The nanobody covers a patch of MmcQ-like protein where acidic helices border a hydrophobic hollow, with a proline-rich loop along one side. Glutamates and aspartates give the patch a strong negative charge, while the hollow offers greasy side chains and little charge. Structures and outcomes here are alike computed, not measured, so every verdict below is a prediction. Residues are numbered sequentially along each chain.

Target, MmcQ-like protein: MPDAEDVRRIALSLPDTTEKVAWSMPTFRVAGKMFATLPEDETSIAVRCPKEERDELALAEPEKFWIAGHEAQFAWVRVRLAALEDEGELRDILADSWRQAAPPRLLEAHPRLGLPPEEARSGRSPRP

Starting nanobody: QVQLVESGGGLAKPGGSLRLSCVATGTSLRVFTPGWYRQAPGKDRELVAEITSEGSTKYADSVKGRFTISRDDAKNAVYLQMSDLKSEDTAVYYCNINFIRKRWRGGKTLDYWGQGTRVTVSS

Predicted structure:
């Protein structure tokens, strides 16, 4: 299960990413723009997520995603680390948030970073 | 932990009707696409009907005009009204709900299934 050490390692591996303490907690920034935080209790992270998609995630997977009351007006979602399946899921979440904050020059230099590795087909059941 | 509980299956005569119900717990049905699938002995599982969160429906050709899917998000339930039943409708009917993440593109699909409810149509 991913933990706070994994969060820091993965976040700092992303291009032009630095760590800076703000609000008494680590924040991770790409070219100075914040894309993730690691609250002091180290059980969750907050990452960028458009409000509509955030709301859907919190309804579909409430044990994994939620909206902190003071963050409801902003495009951020909380992620419970213990509910993540593996380090790969954590990496996808962090890289996607990085992509939302990264400047154009970095997006051009890393055109696939923060995008899904391959579009997966639905594997729910056979189709007619 | 998400659970889907089907009910309403049983024995019917040709031309008869049954109403299947599926109640979800452990999640909110509102953002999912629920559906009904069926599997007859020796056959592959096939889609019967599905209904999106926006209310759009899709039906297998074999059940169009005879079956109606509906949802009640307040009760966290999805229903299949089966009318004009035929012997070829005999199968185990499974409730499914699915949600595909649009953000983060991790390739993860939430996909939950009930244990099934048997429908037998015979004279």
């Amino acid at each position: 299960m991913p933990d706070a050490e994994d969060v820091r390692r993965i976040a700092l591996s992303l291009p032009d990413t630095t760590e800076k303490v703000a609000w008494s907690m680590p924040t991770f920034r790409v070219a100075g723009k914040m894309f993730a935080t690691l609250p002091e209790d180290e059980t969750s992270i907050a990452v960028r997520c458009p409000k509509e998609e955030r709301d859907e995630l919190a309804l579909a997977e409430p044990e994994k995603f939620w909206i902190a009351g003071h963050e409801a007006q902003f495009a951020w979602v909380r992620v419970r680390l213990a509910a993540l399946e593996d380090e790969g899921e954590l990496r996808d979440i962090l890289a996607d948030s990085w992509r939302q904050a990264a400047p154009p020059r970095l997006l051009e230099a890393h055109p696939r970073l923060g995008l899904p590795p391959e579009e997966a087909r639905s594997g729910r059941s056979p189709r007619p | 932990q998400v659970q889907l509980v089907e009910s309403g299956g049983g024995l019917a005569k040709p031309g008869g009707s049954l109403r299947l119900s599926c109640v979800a717990t452990g999640t909110s049905l509102r953002v999912f696409t629920p559906g009904w699938y069926r599997q007859a002995p020796g056959k592959d599982r096939e889609l019967v009907a599905e209904i999106t969160s926006e209310g759009s429906t899709k039906y297998a050709d074999s059940v169009k005009g005879r079956f109606t899917i509906s949802r009640d998000d307040a009760k966290n339930a999805v229903y299949l009204q089966m009318s004009d039943l035929k012997s070829e409708d005999t199968a185990v009917y499974y409730c499914n709900i699915n949600f595909i993440r649009k953000r983060w593109r991790g390739g993860k699909t939430l996909d939950y299934w009930g244990q099934g409810t048997r429908v037998t149509v015979s004279s």

In the starting model, the binder's CDR3 loop does most of the work. Its W104 fills the hollow between the target's L57, F65, V77 and I93. Around it, R101 forms salt bridges with the target's E61 and E89, R103 with E53 and D96, and K108 with E85. From CDR1, V31 and F32 lie against the target's A60. This design is the first incumbent.

The first variant, R105D/T109Y, is predicted to be tolerated, with no real change in rank, so the incumbent stays. In CDR3, R105 rests on the target's P116, whereas D105 sits near D92, another negative charge. T109 has only a slight contact with the target's R124, and Y109 lies against R124 and S125. Perhaps the tyrosine's added contact offsets the aspartate's repulsion, but the pair is not separated.

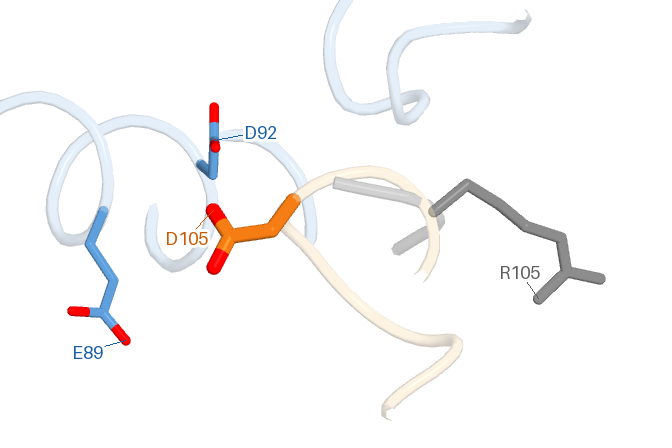
R105D, with the old binder laid onto the new pose: old side chain gray, new one orange, and the target's E89 and D92 blue. In every panel, a dashed line is a polar contact in that particular model; the text goes by what most predictions agree on, which may be fewer bonds.

The next variant, F99Y/R105S/G106L, ranks higher than the incumbent and replaces it. Y99 keeps its contact with the target's A60 but loses the one with E56. S105 gives up P116 and only grazes D92. L106 adds a side chain where glycine had none, and it rests on the target's P116 and P117. That new hydrophobic contact is a plausible source of the gain, though three mutations arrive together.

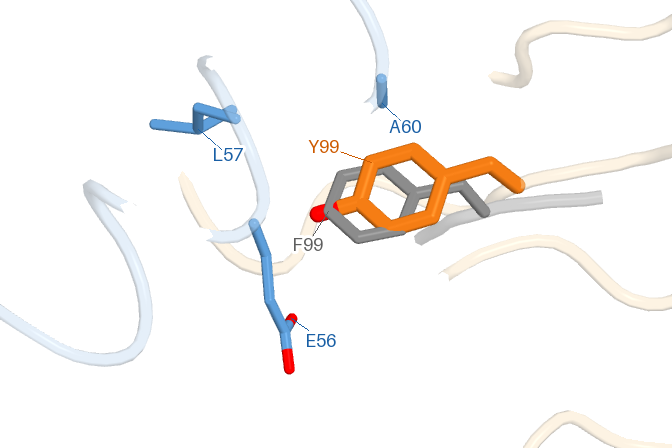
F99Y beside the target's E56, L57 and A60.

R103I/G107Q/K108R, built on that new incumbent, comes out behind in the prediction and is dropped. R103 had paired with the target's E53 and D96; I103 touches E53 and L57 but carries no charge. R108 loses the salt bridge K108 made with E85, and position 107 has no steady contact either way. Lost charge pairing on an acidic surface probably explains much of the drop, although the share due to each mutation is unknown.

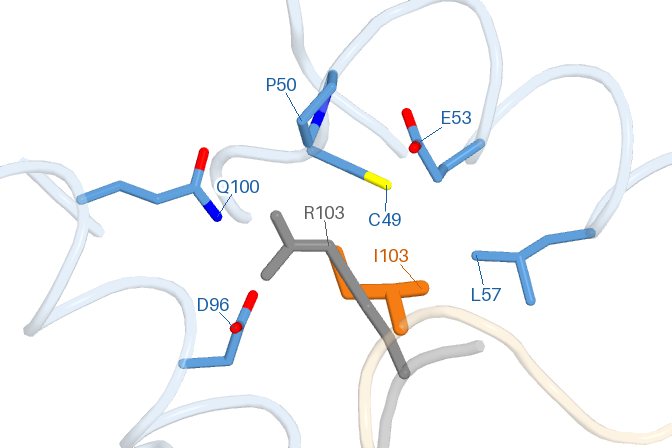
R103I among the target's C49, P50, E53, L57, D96 and Q100.

I100L/K108M/T109I is expected to hurt, and the incumbent stands. The model gives no reliable placement for this variant, so its new contacts cannot be read. Before the change, only K108 of the three held the target steadily, through a salt bridge with E85. Methionine cannot supply that positive charge, which may matter here, but the other two mutations are not cleared.

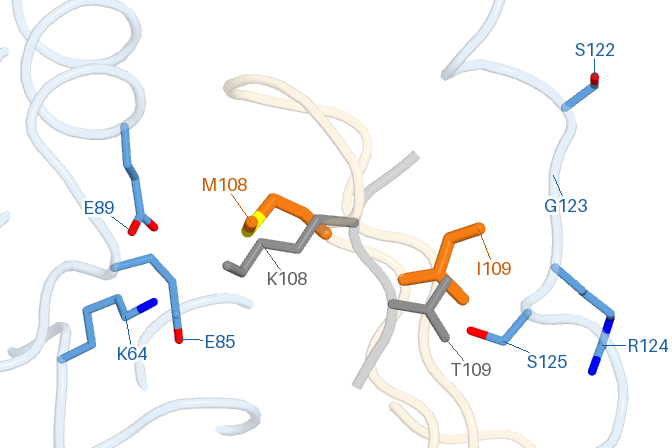
K108M and T109I near the target's K64, E85, E89, S122, G123, R124 and S125.

R101G, a single mutation, is predicted to be strongly advantageous and becomes the incumbent. This is striking, because R101 made salt bridges with the target's E61 and E89 and leaned on L57 and F65, while G101 makes no steady contact. The binder shifts: L106 now occupies the hollow by C49, L57, F65 and I93, and W104 moves to D92, D96 and the loop from G114 to P117. K102 gains a salt bridge with E52. Losing a bulky, charged side chain may free CDR3 to settle this way, so the benefit looks indirect.

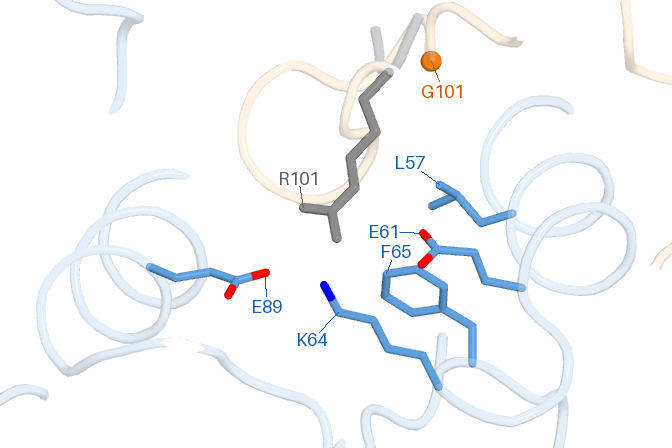
R101G beside the target's L57, E61, K64, F65 and E89.

V31L/W104H is predicted to be severely damaging, and the incumbent remains. V31 had nestled against the target's E56, L59 and A60, and W104 against the proline-rich loop. The variant has no dependable modelled pose, so neither replacement can be followed. Histidine is smaller and more polar than tryptophan, a likely handicap against prolines, but V31L may contribute.

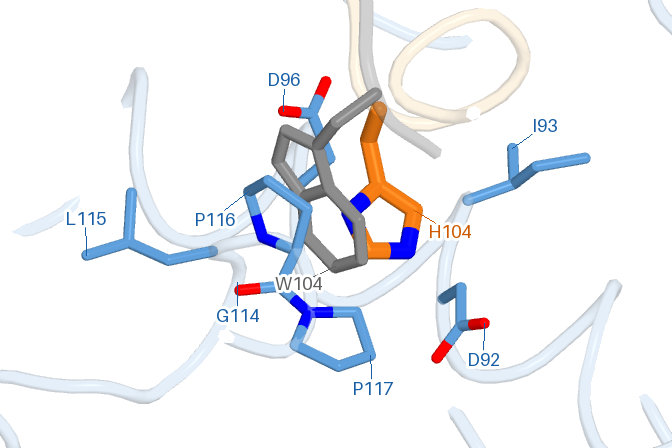
W104H near the target's D92, I93, D96, G114, L115, P116 and P117.

S28G/L106I/D111P ranks far lower, so it is not carried forward. I106 leaves the hollow for the target's P116, and W104 swings back towards L57, F65 and I93. G28 loses most of S28's contact with L59, T27 loses its hydrogen bond to the backbone of A60, and K102 loses its salt bridge with E52. Isoleucine is as hydrophobic as leucine but shaped differently, so shape may count at 106; the trio leaves this unproven.

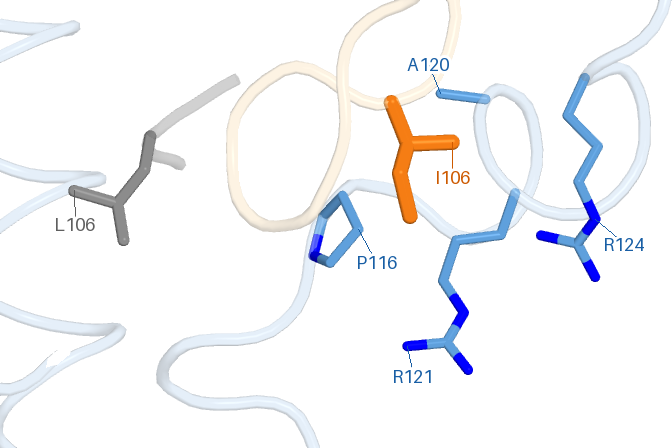
L106I, with the old binder laid onto the new pose, near the target's P116, A120, R121 and R124.

L106Y/G107A/L110R is expected to hurt badly, and the incumbent holds its place. L106 had filled the hollow and L110 had lain against the target's E61, while G107 made only a faint contact with L57. No trustworthy pose emerges for the variant. Tyrosine is larger and more polar than leucine, so it may suit the hollow poorly, but the blame cannot be divided.

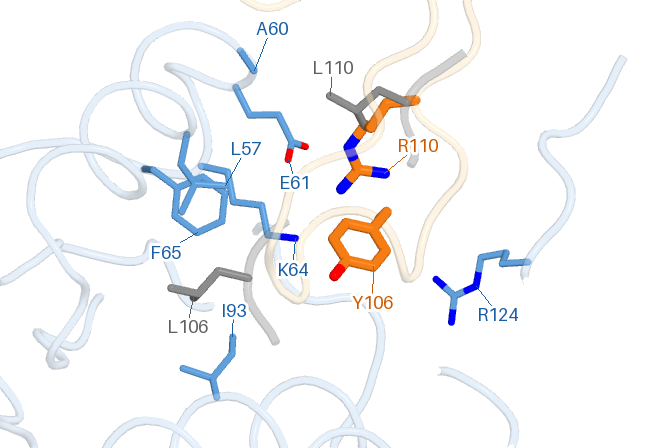
L106Y and L110R, laid onto the earlier design's pose, near the target's L57, A60, E61, K64, F65, I93 and R124.

R103H/W104Y comes out far behind in the prediction and is set aside. H103 still touches the target's E53, now with a backbone hydrogen bond, but both of R103's salt bridges, to E53 and D96, are gone. Y104 leaves the proline-rich loop for F65 and I93, and the whole pose shifts. The loss of arginine's charge is one likely cost, the loss of tryptophan's broad surface another.

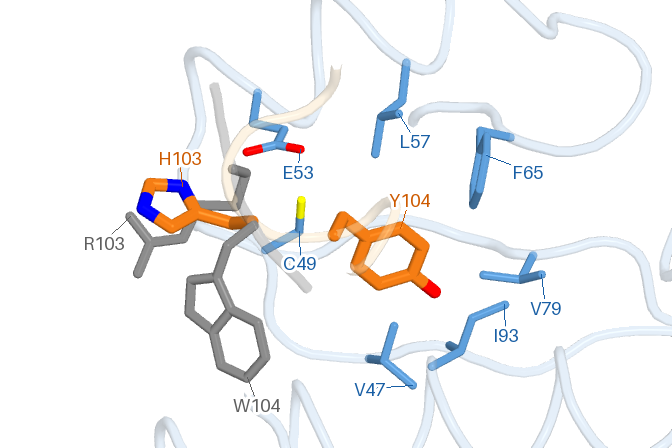
W104Y and R103H, with the old binder laid onto the new pose, near the target's V47, C49, E53, L57, F65, V79 and I93.

R30S/N98M is predicted to be helpful and becomes the incumbent. In CDR1, S30 brushes the target's L59 much as R30 did. In CDR3, N98 had no steady contact, whereas M98 rests on R124; elsewhere, W113 lets go of P128. The methionine's added contact is the clearest visible gain, but R30S is not ruled out as a contributor.

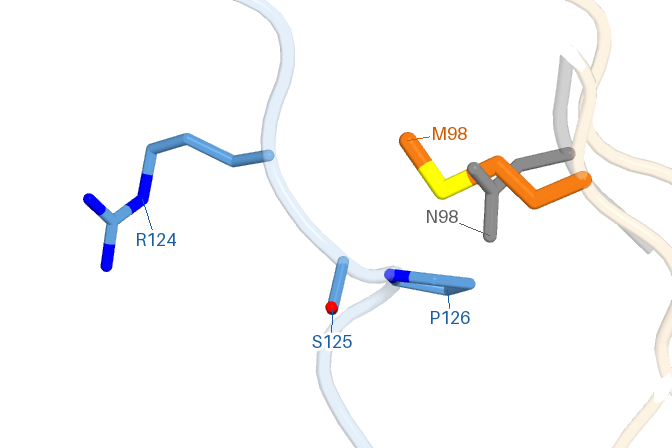
N98M near the target's R124, S125 and P126.

P34A/Y99F also ranks higher than its predecessor and takes over as the incumbent. Position 34 has no steady contact before or after. F99 keeps Y99's packing against the target's E56 and A60 but gives up the hydrogen bond to E56. M98 also loses its contact with R124, and R45 its contact with P128. Contacts are lost and none gained, so they do not explain the improvement.

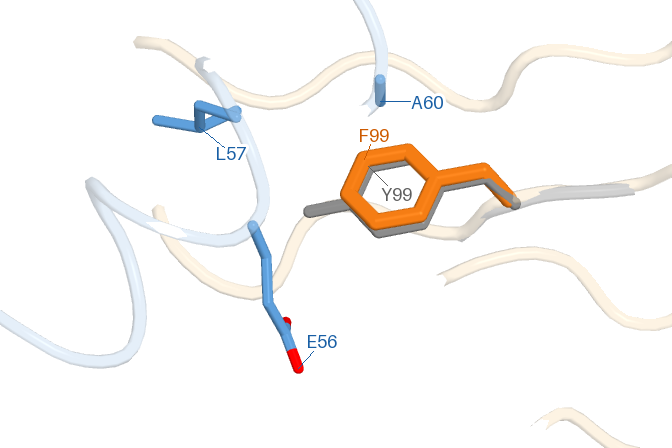
Y99F beside the target's E56, L57 and A60.

T27S/F99D/L110W is predicted to be severely harmful, and the incumbent stays. T27 had bonded to the backbone of the target's L59 and A60, F99 had lain on E56 and A60, and L110 on E61. The variant's pose is too uncertain to show what replaces these contacts. D99 would bring a negative charge towards E56, a likely problem, though its two companions may share the blame.

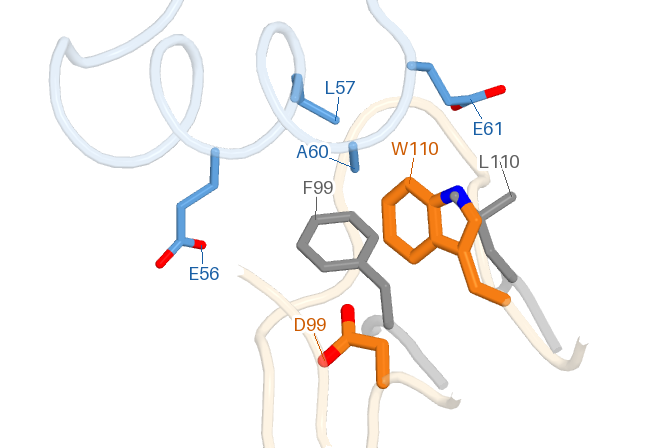
L110W and F99D, laid onto the earlier design's pose, near the target's E56, L57, A60 and E61.

K102R/S105R ranks far lower and is rejected. R102 keeps K102's salt bridges with the target's E52 and E56. S105 had sat against D92, I93 and D96 with a hydrogen bond to D96; R105 instead pairs with E61 and E89, close to the positive K64. The pose shifts, and L106 loses F65. Arginine's bulk may be hard to fit where serine sat, despite its new salt bridges.

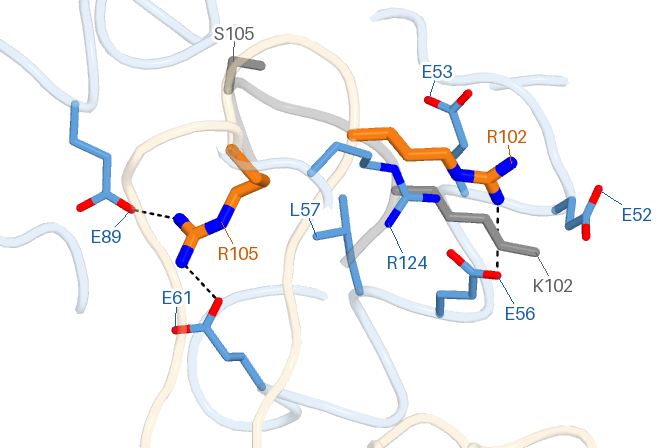
S105R and K102R among the target's E52, E53, E56, L57, E61, E89 and R124.

F99M/S105H is expected to hurt greatly, so the incumbent is kept. M99 only skims the target's A60, and H105 gives up D92, I93 and D96 for a weak touch on E89. K102 loses E52 and E53 as the pose shifts, and W104 turns towards L57 and F65. Histidine's greater size may again disturb serine's place, but losing the aromatic ring at 99 could matter as well.

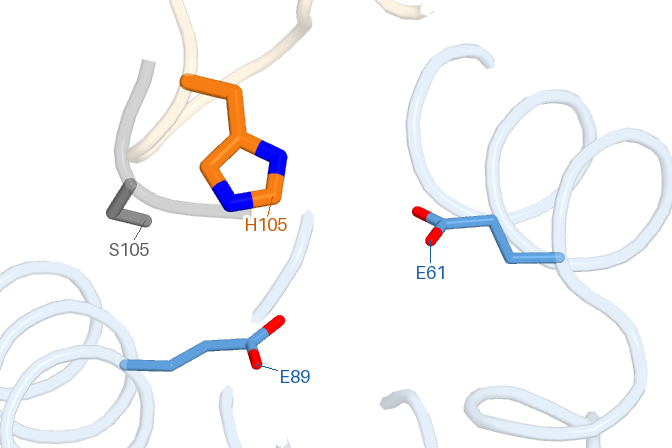
S105H, with the old binder laid onto the new pose, near the target's E61 and E89.

L106N, alone, is predicted to be severely damaging, and the incumbent survives. N106 leaves the hollow and lies against the target's D92. W104 moves into the space by C49, L57 and F65, while K102 loses its salt bridge with E52. Asparagine is polar, so it probably suits a hydrophobic hollow poorly, and here no other mutation shares the blame.

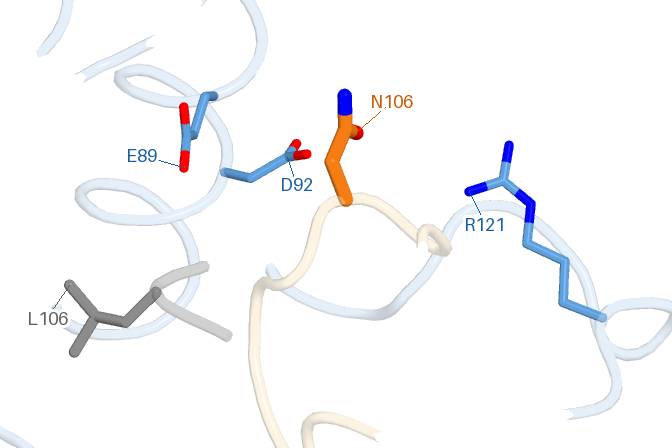
L106N, with the old binder laid onto the new pose, near the target's E89, D92 and R121.

The overall best is therefore the variant that brought in P34A/Y99F. It ranks far above the starting design in the prediction and differs from it by R30S, P34A, N98M, R101G, R105S and G106L.

Final nanobody: QVQLVESGGGLAKPGGSLRLSCVATGTSLSVFTAGWYRQAPGKDRELVAEITSEGSTKYADSVKGRFTISRDDAKNAVYLQMSDLKSEDTAVYYCNIMFIGKRWSLGKTLDYWGQGTRVTVSS

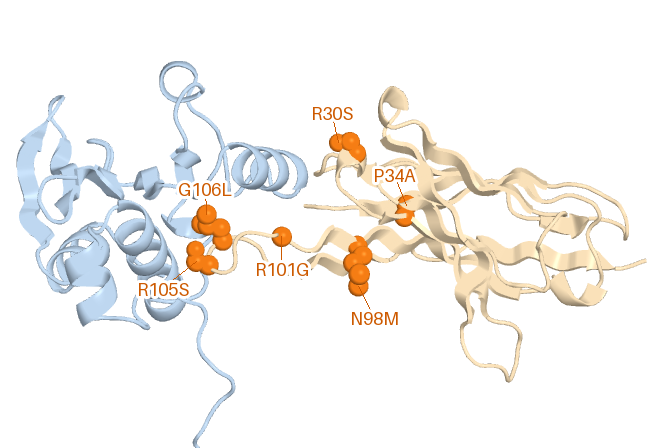
The whole final complex, target pale blue and binder pale orange, with side chains that differ from the start as orange spheres.

The predictions favor a binder that fills this target's hollow with leucine at 106; asparagine fails there alone, and isoleucine and tyrosine fail in company. They favor tryptophan at 104 along the proline-rich loop, and positive side chains at 102 and 103 facing E52, E53, E56 and D96. K108 also appears useful near E89. Small, polar serine suits 105 in the final pose, where arginine and histidine both accompany large losses. Position 99 accepts phenylalanine or tyrosine, while aspartate and methionine appear only in failures. At 101, glycine outranks arginine, a reminder that a salt bridge can cost more than it gives. In CDR1, T27, S28 and V31 support the edge by L59 and A60, though no mutation there was tested alone. What to avoid is a polar side chain in the hollow, bulk at 101 or 105, and, more tentatively, negative charge facing the acidic helices.